# Reading a Binder Interface One Substitution at a Time

The target is a carboxymuconolactone decarboxylase family protein from Nonomuraea.

Target sequence: MTSQSARLPLFHIARESYAAMGRLAQTVTQSALRSGIAAEVVHLVKIRVSQVNGCAFCIDMHVIDAQAAGVTAQRTYLLDAWRHSPRFFSEPEQAALGLAEAITLLGADAVDDDVYQRARKHFSEEQAAHLIFVATVMNAWNRLAISARLAPGAHQGRS

Starting binder, a 65-residue minibinder: SSEDLLDKLSNGQRFYYFQIENHFEDYMEAVARGGDPAEVREALRRFMRAMRSNPEAARAFLAAQ

The predicted pose of the binder on its target:
Amino acid sequence: MTSQSARLPLFHIARESYAAMGRLAQTVTQSALRSGIAAEVVHLVKIRVSQVNGCAFCIDMHVIDAQAAGVTAQRTYLLDAWRHSPRFFSEPEQAALGLAEAITLLGADAVDDDVYQRARKHFSEEQAAHLIFVATVMNAWNRLAISARLAPGAHQGRS
Amino acid sequence: SSEDLLDKLSNGQRFYYFQIENHFEDYMEAVARGGDPAEVREALRRFMRAMRSNPEAARAFLAAQ
């Protein structure tokens, strides 16, 4: 083992749970895409959730994948401030980002009804359900990666 | 090599190593079940995608086979 193994090799020790989590993540992403959610929306949601949770490993992975899929670098730089960058994010993207942030933070208002209804304005019942799962599963990945102290820099995206 | 390539991987690279291993086992299980051809093809696709995610992890995986 390298000297960088400061924490449990979580994904080896809990291999079956990790494998099940991976299959769930794949199902969730594919279901969202099949329901007609744009791939860029899914990418932006995954990055934004990872930014809110401070998961460098996941930010690295999803920014690379988003840019390989055509999201401009400028949009990924502005994503942290999307509320103040309306020219760079479509109305459906803003609605999805707001929903994803609400799911991630779960403050006293939980997922506020105004946020939920904004999402339903742009997404069907089916699409909104899939977005909720995308954001929820991304939160789970963030927690696993942070708990394991996974460092960014290992991801080799695809064009 | 007498030096284990897995031991040289960072913790983040090991994330991909075990992802590759898990997808390989899923693929082998799908084949062994004699499953639906579409299921087998999808399992193979996931394994091959995982192999492309990190070359160092992929090399370590192949060396361990």
């Amino acid at each position: 083992m390298t000297s960088q193994s400061a924490r449990l090799p979580l994904f080896h020790i809990a291999r079956e749970s990790y494998a099940a989590m991976g299959r769930l993540a794949q199902t969730v992403t594919q279901s969202a895409l099949r329901s007609g959610i744009a791939a860029e929306v899914v990418h932006l949601v995954k990055i934004r959730v990872s930014q809110v949770n401070g998961c460098a490993f996941c930010i690295d992975m999803h920014v690379i994948d988003a840019q390989a899929a055509g999201v401009t670098a400028q949009r990924t730089y502005l994503l942290d401030a999307w509320r103040h960058s309306p020219r760079f994010f479509s109305e459906p993207e803003q609605a999805a980002l707001g929903l994803a942030e609400a799911i991630t933070l779960l403050g006293a208002d939980a997922v506020d009804d105004d946020v939920y209804q904004r999402a339903r304005k742009h997404f069907s019942e089916e699409q909104a359900a899939h977005l909720i799962f995308v954001a929820t599963v991304m939160n789970a990945w963030n927690r696993l990666a942070i708990s394991a102290r996974l460092a960014p820099g290992a991801h080799q995206g695809r064009s | 090599s007498s030096e284990d390539l897995l031991d040289k991987l960072s913790n983040g690279q090991r994330f991909y190593y075990f992802q590759i291993e898990n997808h390989f086992e899923d693929y082998m299980e799908a084949v062994a079940r004699g499953g639906d051809p579409a299921e087998v093809r999808e399992a193979l696709r996931r394994f091959m995608r995982a192999m492309r995610s990190n070359p160092e992890a992929a090399r370590a995986f192949l060396a361990a086979q």

Nothing here was tested at the bench: the structures, the contacts and every effect on binding are a model's predictions.

## Phe15Arg

The starting design is the first current lead, and this mutant changes one residue in it. Phe15 sits on the binder's helix 2, where its ring lies among the target's Phe11, Tyr18, Phe57, Met61, Trp141 and Leu150. Its backbone also hydrogen-bonds to the target's Tyr18. The substitution puts a long, positively charged side chain in place of the ring.

The mutant ranks worse, and the starting design remains the current lead. The model no longer settles on a trustworthy placement for the binder, so there are no new contacts to read. A likely reason is that a charged arginine is a poor replacement for an aromatic ring among such largely hydrophobic neighbors.

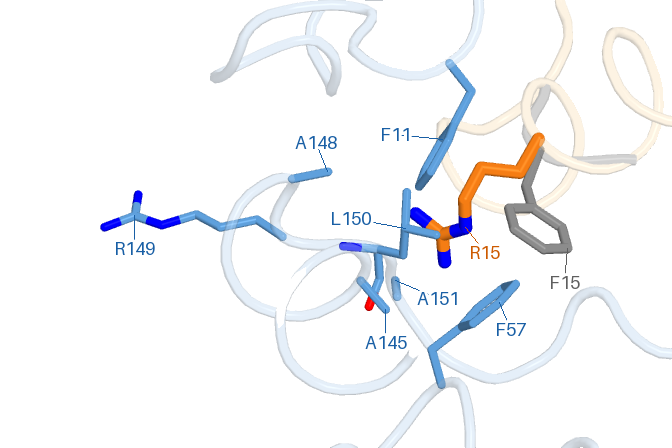
Phe15Arg laid onto the earlier design's pose, with the old side chain in gray, the new one in orange and the target's Phe11, Phe57, Ala145, Ala148, Arg149, Leu150 and Ala151 in blue. In every panel, a dashed line is a polar contact in that particular model; the text follows the consensus of the predictions, so the two can differ.

## Gly12Leu

Gly12 is also on helix 2, one turn before Phe15. With no side chain to offer, it makes only slight contact with the target's Phe57, Leu150, Ala151 and Ala154. Leucine adds a branched hydrophobic side chain at that spot.

This mutant ranks worse as well, so the lead does not change. Again the predicted placement is too uncertain to give contacts. Leucine's chemistry should suit these neighbors, so size is the more likely problem: there may be little room for a bulky group here.

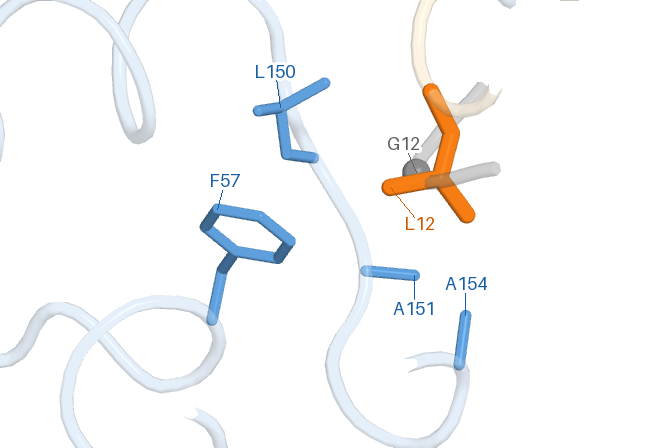
Gly12Leu, shown with the target's Phe57, Leu150, Ala151 and Ala154.

## Tyr16Gln, Asn22Tyr and Glu25Met

Three helix 2 residues change together. Tyr16 lies against the target's Phe57, Met61, Ala154 and His155, and also hydrogen-bonds to His155. Asn22 rests on the target's Ala19, and Glu25 just reaches the target's Arg15. The substitutions remove an aromatic ring at 16, add one at 22 and replace a negative charge with a neutral side chain at 25.

The triple mutant ranks worse than the current lead, which stays in place. No dependable pose emerges. Losing Tyr16's ring may contribute, since glutamine cannot replace its aromatic surface, but three simultaneous changes leave the cause open.

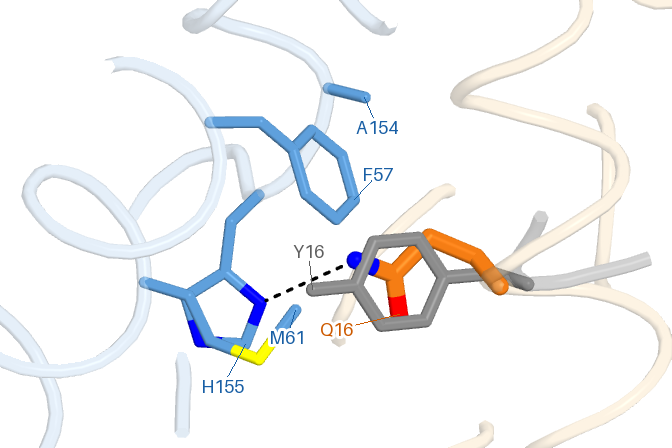
Tyr16Gln, shown with the target's Phe57, Met61, Ala154 and His155.

## Leu9Asn and Tyr16Gln

Tyr16Gln appears again, now beside a different partner. Tyr16 has the same contacts as before, with Phe57, Met61, Ala154 and His155 of the target. Leu9 is in a loop of the binder and has no lasting contact with the target.

The double mutant ranks worse, and the starting design is still the lead. The model's placement is once more unreliable. Both mutants carrying Tyr16Gln have now fallen behind, which is consistent with a need for the tyrosine ring, although neither tests that substitution alone. Leu9Asn could also matter through the binder's own fold.

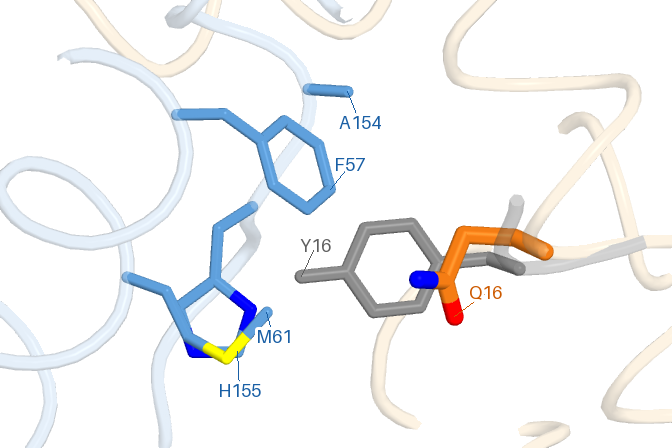
Tyr16Gln laid onto the earlier design's pose, with the target's Phe57, Met61, Ala154 and His155.

## Gln19Ile, Glu21Tyr and Arg46Gln

Gln19 and Glu21 are on helix 2, and Arg46 is on helix 3. Gln19 lightly brushes the target's Tyr18. Glu21 forms a salt bridge with the target's Arg15, and Arg46 lies along the target's Gln26. The new side chains are a hydrophobic isoleucine, an uncharged tyrosine and a shorter, uncharged glutamine.

This combination ranks worse, leaving the lead unchanged, and its pose cannot be trusted. One plausible contributor is Glu21Tyr, because tyrosine has no negative charge to pair with Arg15. The other two changes could be just as responsible.

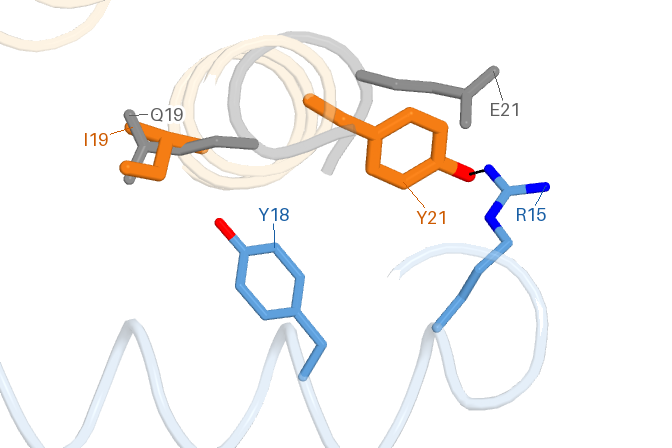
Glu21Tyr and Gln19Ile, shown with the target's Arg15 and Tyr18.

## Pro55Glu

Pro55 is at the start of helix 4, resting against the target's Gln156. The substitution exchanges its rigid ring for a flexible, negatively charged side chain.

The mutant ranks far better and becomes the current lead. Residue 55 now hydrogen-bonds to Gln156 through its backbone, and the neighboring Glu56 gains a hydrogen bond to the same target residue. Tyr16 gives up its contact with Met61, evidently a tolerable loss in this model. Proline's backbone is less able to hydrogen-bond than that of other residues, so removing it may help.

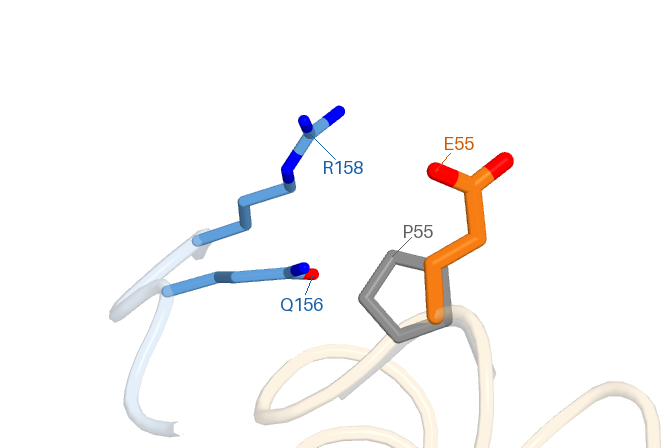
Pro55Glu, shown with the target's Gln156 and Arg158.

## Ser53Gln

Ser53 is near the end of helix 3, close to the new Glu55. Its backbone hydrogen-bonds with the backbone of the target's Gln156. Glutamine keeps a polar side chain but makes it longer.

The mutant ranks better, and Ser53Gln joins Pro55Glu in the current lead. The backbone hydrogen bond with Gln156 is unchanged, and no new contact is recorded. The contacts therefore do not explain the gain.

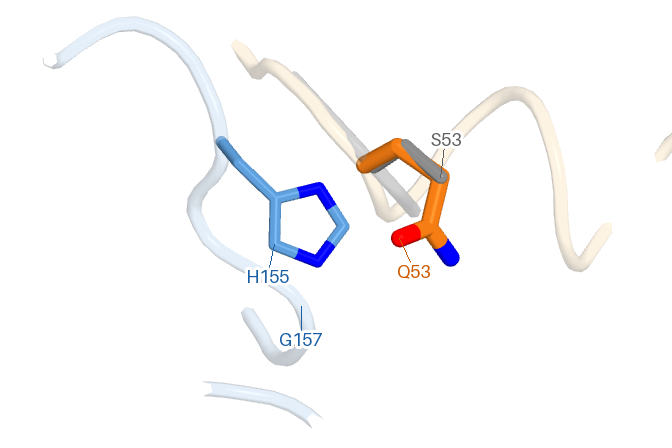
Ser53Gln, shown with the target's His155 and Gly157.

## Glu25Asp and Asp26Met

These neighbors sit on helix 2. In the current lead, Glu25 has a salt bridge with the target's Arg15, while Asp26 only grazes the target's Arg23. One substitution shortens an acidic side chain; the other replaces an acid with a long hydrophobic one.

The pair ranks better and is carried forward. Asp25 loses the salt bridge and has just a light touch on Arg23, but Met26 lies against both Arg23 and Gln26 of the target. Elsewhere, Asn11 trades its contact with Leu150 for hydrogen bonds to the backbones of the target's Arg7 and Leu8, and Arg14 comes to rest on Pro9. Methionine's greater reach may help, though the two changes are not separated.

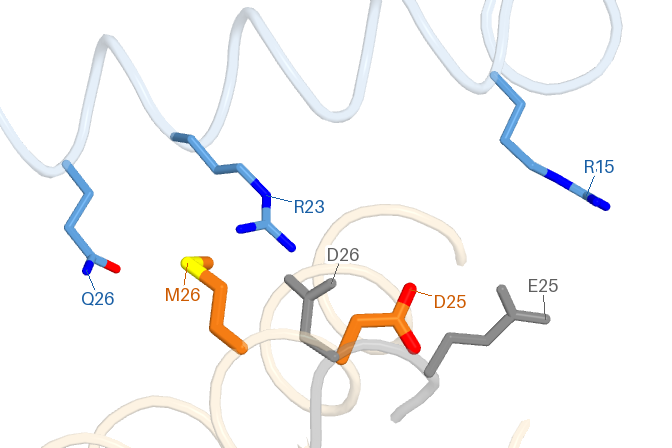
Asp26Met and Glu25Asp, shown with the target's Arg15, Arg23 and Gln26.

## Gly12Ser and Gln19Lys

Position 12 returns with a much smaller addition. Gly12 lightly meets the target's Phe57 and Leu150, and Gln19 has a marginal contact with Tyr18. Serine adds a small polar group, and lysine a positive charge.

This double mutant ranks better, so both substitutions enter the current lead. Ser12 rests on Phe57, and its side chain hydrogen-bonds to the backbone of Ala151. Lys19 makes a hydrogen bond to Tyr18 through its backbone. Serine may succeed where leucine did not because it is small and polar, but Gln19Lys could account for some or all of the gain.

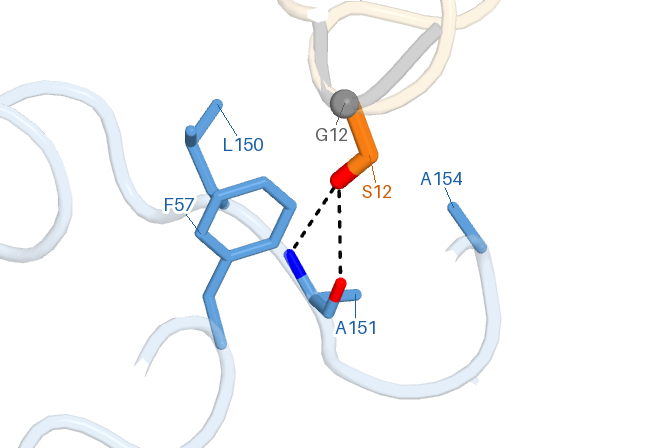
Gly12Ser, shown with the target's Phe57, Leu150, Ala151 and Ala154.

## His23Gln and Asp36Ser

His23, on helix 2, makes slight contact with the target's Gln26. Asp36 is in a loop and has no steady contact with the target.

The mutant ranks about the same as the current lead, so neither substitution is kept. Gln23 does form a hydrogen bond to Gln26, while Ser36 remains without a contact. A single added polar interaction may be worth little here, or the other change may offset it.

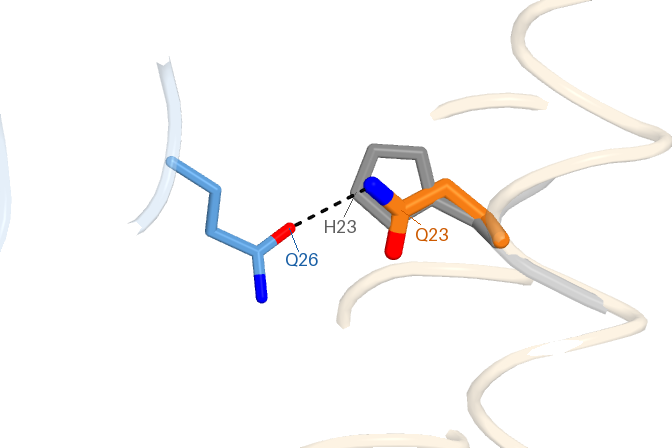
His23Gln, shown with the target's Gln26.

## Asn11Asp and Phe15Ile

Both residues are on helix 2. Asn11 hydrogen-bonds to the backbones of the target's Arg7 and Leu8. Phe15 still occupies its cluster of Phe11, Tyr18, Phe57, Met61, Trp141 and Leu150, with its backbone bonded to Tyr18. One substitution introduces a negative charge, and the other keeps a hydrophobic side chain but loses the ring.

The double mutant ranks far worse, and the lead stands. Its pose is not reliable enough to interpret. Isoleucine lacks phenylalanine's flat aromatic surface, which may matter in this cluster, but Asn11Asp could share the blame.

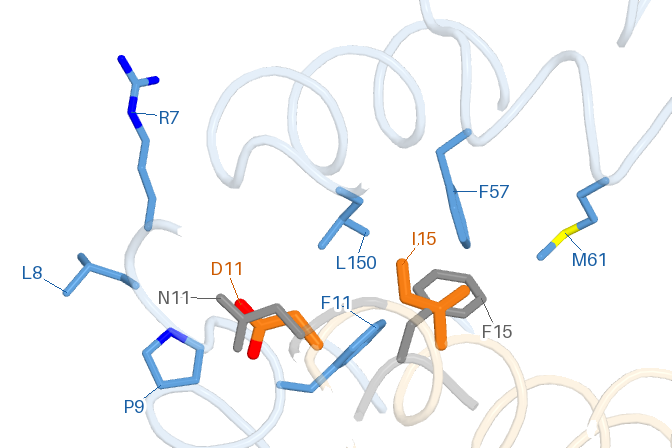
Phe15Ile and Asn11Asp, shown with the target's Arg7, Leu8, Pro9, Phe11, Phe57, Met61 and Leu150.

## Leu6Phe, Arg46Met and Glu55Asp

This mutant touches three helices. Leu6, on helix 1, makes faint contact with the target's His12. Arg46, on helix 3, lies along the target's Gln26 and Gln30 and hydrogen-bonds to Gln30. Glu55, on helix 4, has its backbone hydrogen bond to Gln156.

The combination ranks far worse and is dropped. Phe6 does rest more fully on His12, but Met46 keeps only Gln26, and Asp55 has no steady contact. Hydrogen bonds from Asn11 to Leu8 and from Asn22 to Ala19 also vanish, as does Arg14's contact with Pro9. Methionine cannot supply arginine's charge or hydrogen bonding, but the losses are too widespread to pin on one substitution.

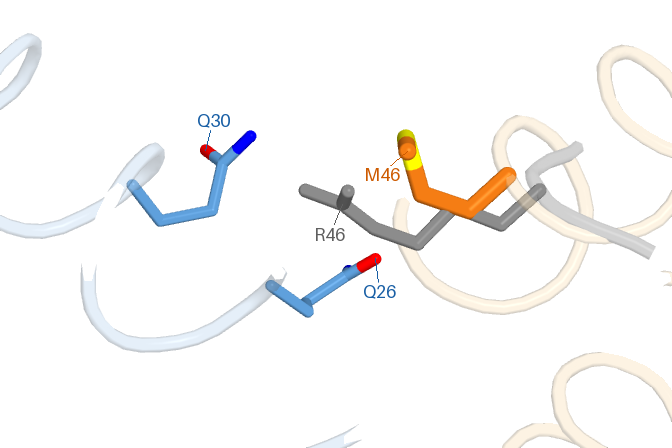
Arg46Met, shown with the target's Gln26 and Gln30.

## His23Gln, Val31Ile and Arg46Tyr

His23 again starts with only a slight touch on Gln26. Val31, on helix 2, has no steady target contact. Arg46 has its contacts with Gln26 and Gln30, including the hydrogen bond to Gln30.

The triple mutant ranks about the same, and the current lead is retained. Gln23 gains its hydrogen bond to Gln26, Ile31 stays out of contact, and Tyr46 preserves everything Arg46 had. Tyrosine may be an adequate stand-in because it too combines a sizable side chain with hydrogen-bonding ability.

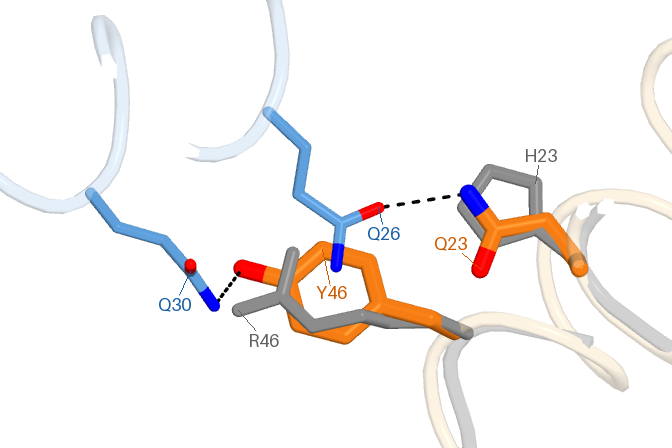
Arg46Tyr and His23Gln, shown with the target's Gln26 and Gln30.

## Arg46Tyr and Glu55Asp

Arg46Tyr now comes with a substitution that shortens the acidic side chain at position 55. Arg46 meets Gln26 and Gln30 as before, and Glu55 bonds to Gln156 through its backbone.

This pair ranks far worse, so the lead is unchanged. Yet Tyr46 keeps its contacts, and Asp55 keeps the backbone hydrogen bond while adding contact with Gln156 and a salt bridge with the target's Arg158. The contacts do not explain the drop. Since Arg46Tyr was tolerated in the previous mutant, suspicion falls on Glu55Asp, without proof.

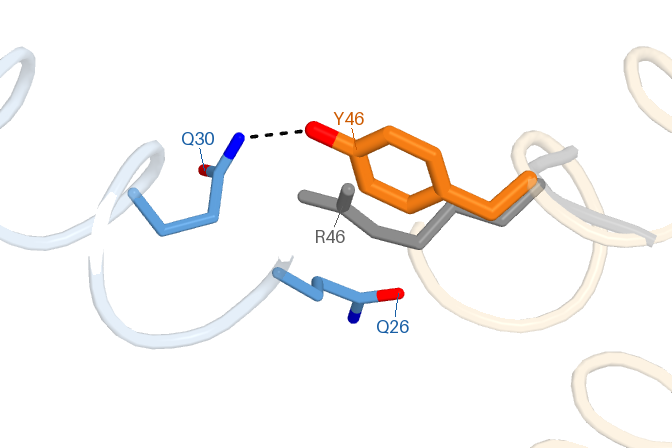
Arg46Tyr, shown with the target's Gln26 and Gln30.

## Phe18Asn

Phe18 is one turn along helix 2 from Phe15. Its ring rests against the target's Phe11, His12, Arg15 and Tyr18. Asparagine is smaller, polar and not aromatic.

The single mutant ranks far worse, and the current lead holds. The predicted pose loses its reliability. Here the effect belongs to one substitution, and the probable reason is the loss of a large aromatic surface that asparagine cannot replace.

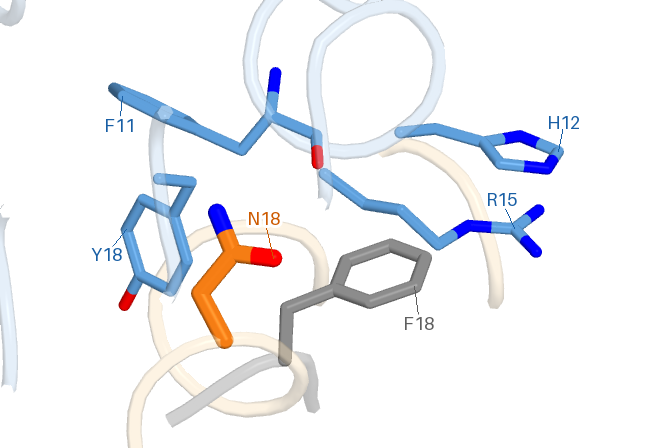
Phe18Asn laid onto the earlier design's pose, with the target's Phe11, His12, Arg15 and Tyr18.

## Arg14Gln and Asn54Ser

Arg14, on helix 2, lies on the target's Pro9. Asn54, in the loop between helices 3 and 4, hydrogen-bonds through its side chain to the backbone of Ala154. Glutamine removes a positive charge, and serine shortens the polar group.

The mutant ranks far worse and is not adopted. Gln14 only skims Pro9 and His12, and Ser54 has no steady contact. Glu3 gains a hydrogen bond to His12 and a salt bridge with Arg15, and Asn11 bonds to the backbone of Ala148. Against that, Tyr16 loses its hydrogen bond to His155, Asn22 its bond to Arg23, and Gln53 its backbone bond with Gln156. Serine may be too short to do asparagine's job, but the pair does not settle it.

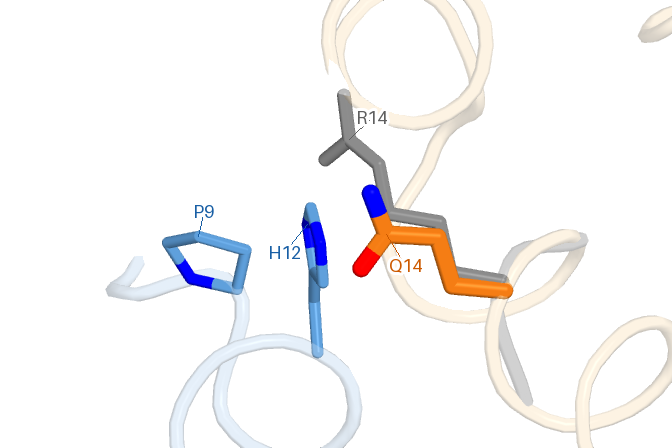
Arg14Gln, shown with the target's Pro9 and His12.

## Asp25Phe and Arg52His

Asp25, on helix 2, has a slight contact with the target's Arg23. Arg52, on helix 3, rests on the target's Ser159. The substitutions replace an acid with an aromatic ring and a long basic side chain with a shorter one.

The double mutant ranks worse, leaving the lead as it was. Phe25 still has only a slight contact with Arg23, while His52 shifts to faint contacts with Gln156 and Gly157. Asn22 also loses its hydrogen bond to Arg23. Histidine's shorter reach may contribute, but the two changes are not isolated.

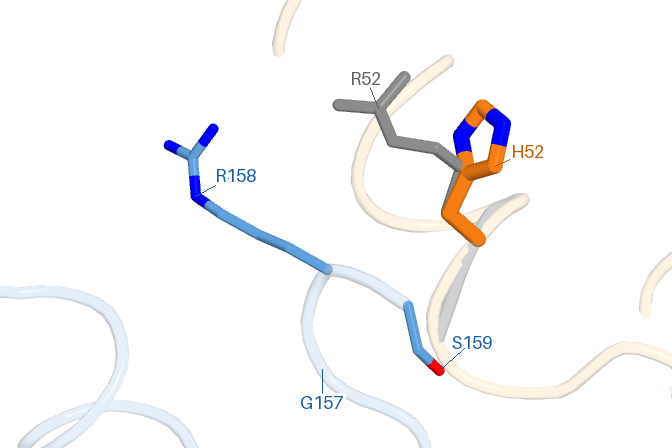
Arg52His, shown with the target's Gly157, Arg158 and Ser159.

## Ser2Glu, Asn11Leu and Arg14Gln

Ser2, on helix 1, has no steady target contact. Asn11 hydrogen-bonds to the backbones of Arg7 and Leu8, and Arg14 rests on Pro9. The new residues bring a negative charge at 2, a hydrophobic side chain at 11 and an uncharged polar one at 14.

This triple mutant ranks better and becomes the current lead. Glu2 forms a salt bridge with Arg15, Leu11 lies against Arg7 and Pro9, and Gln14 has only light contact with Pro9 and His12. The opposite charges of Glu2 and Arg15 offer one plausible benefit, but the gain belongs to the group.

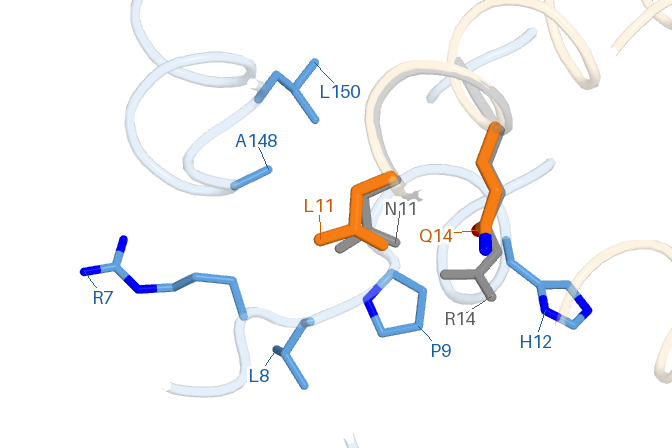
Asn11Leu and Arg14Gln, shown with the target's Arg7, Leu8, Pro9, His12, Ala148 and Leu150.

## The overall best design

That last mutant is the overall best, and it ranks far better than the starting design. It carries Ser2Glu, Asn11Leu, Gly12Ser, Arg14Gln, Gln19Lys, Glu25Asp, Asp26Met, Ser53Gln and Pro55Glu.

Final binder sequence: SEEDLLDKLSLSQQFYYFKIENHFDMYMEAVARGGDPAEVREALRRFMRAMRQNEEAARAFLAAQ

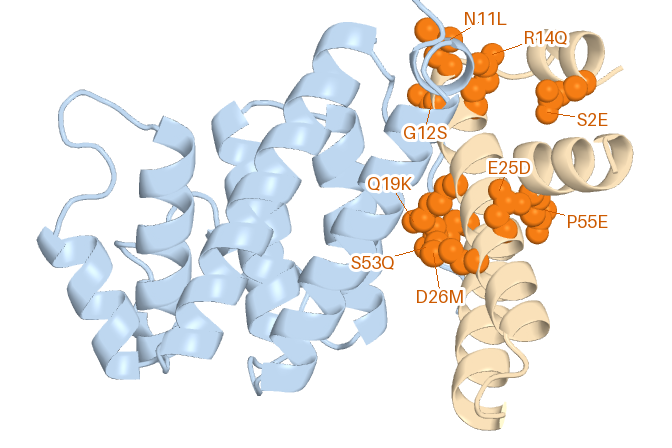
The whole final complex, with the target in pale blue, the binder in pale orange and the side chains that differ from the start as orange spheres.

## What this target wants from a binder

The predictions favor a helix 2 with aromatic residues at its center. Phe18 has the clearest support, since asparagine alone ranks far worse. Phe15 should also stay aromatic: arginine alone ranks worse, and isoleucine fails alongside Asn11Asp. Tyr16 probably belongs with them, though glutamine was tried there only in combinations.

Position 12 needs something small. Leucine alone ranks worse, while serine appears in a mutant that ranks better. At position 11, leucine is part of a successful group and aspartate part of a failed one, so a hydrophobic side chain is a reasonable but unproven choice.

Around the target's Arg15 and Arg23, acidic side chains make sensible partners, as Glu2, Glu21 and Glu29 do in the final model. A new salt bridge is no guarantee, however: mutants that gained one elsewhere still ranked far worse. Met26 suggests that a long hydrophobic side chain can also work beside Arg23 and Gln26.

At the other end of the interface, glutamate at 55 is strongly favored over proline. Avoid shortening it to aspartate, which appears in two mutants that rank far worse, though never alone. Glutamine at 53 is favored over serine for reasons the contacts do not show. Keeping Asn54 and Arg52 is the cautious choice, while position 46 seems to accept arginine or tyrosine, both able to hydrogen-bond to Gln30.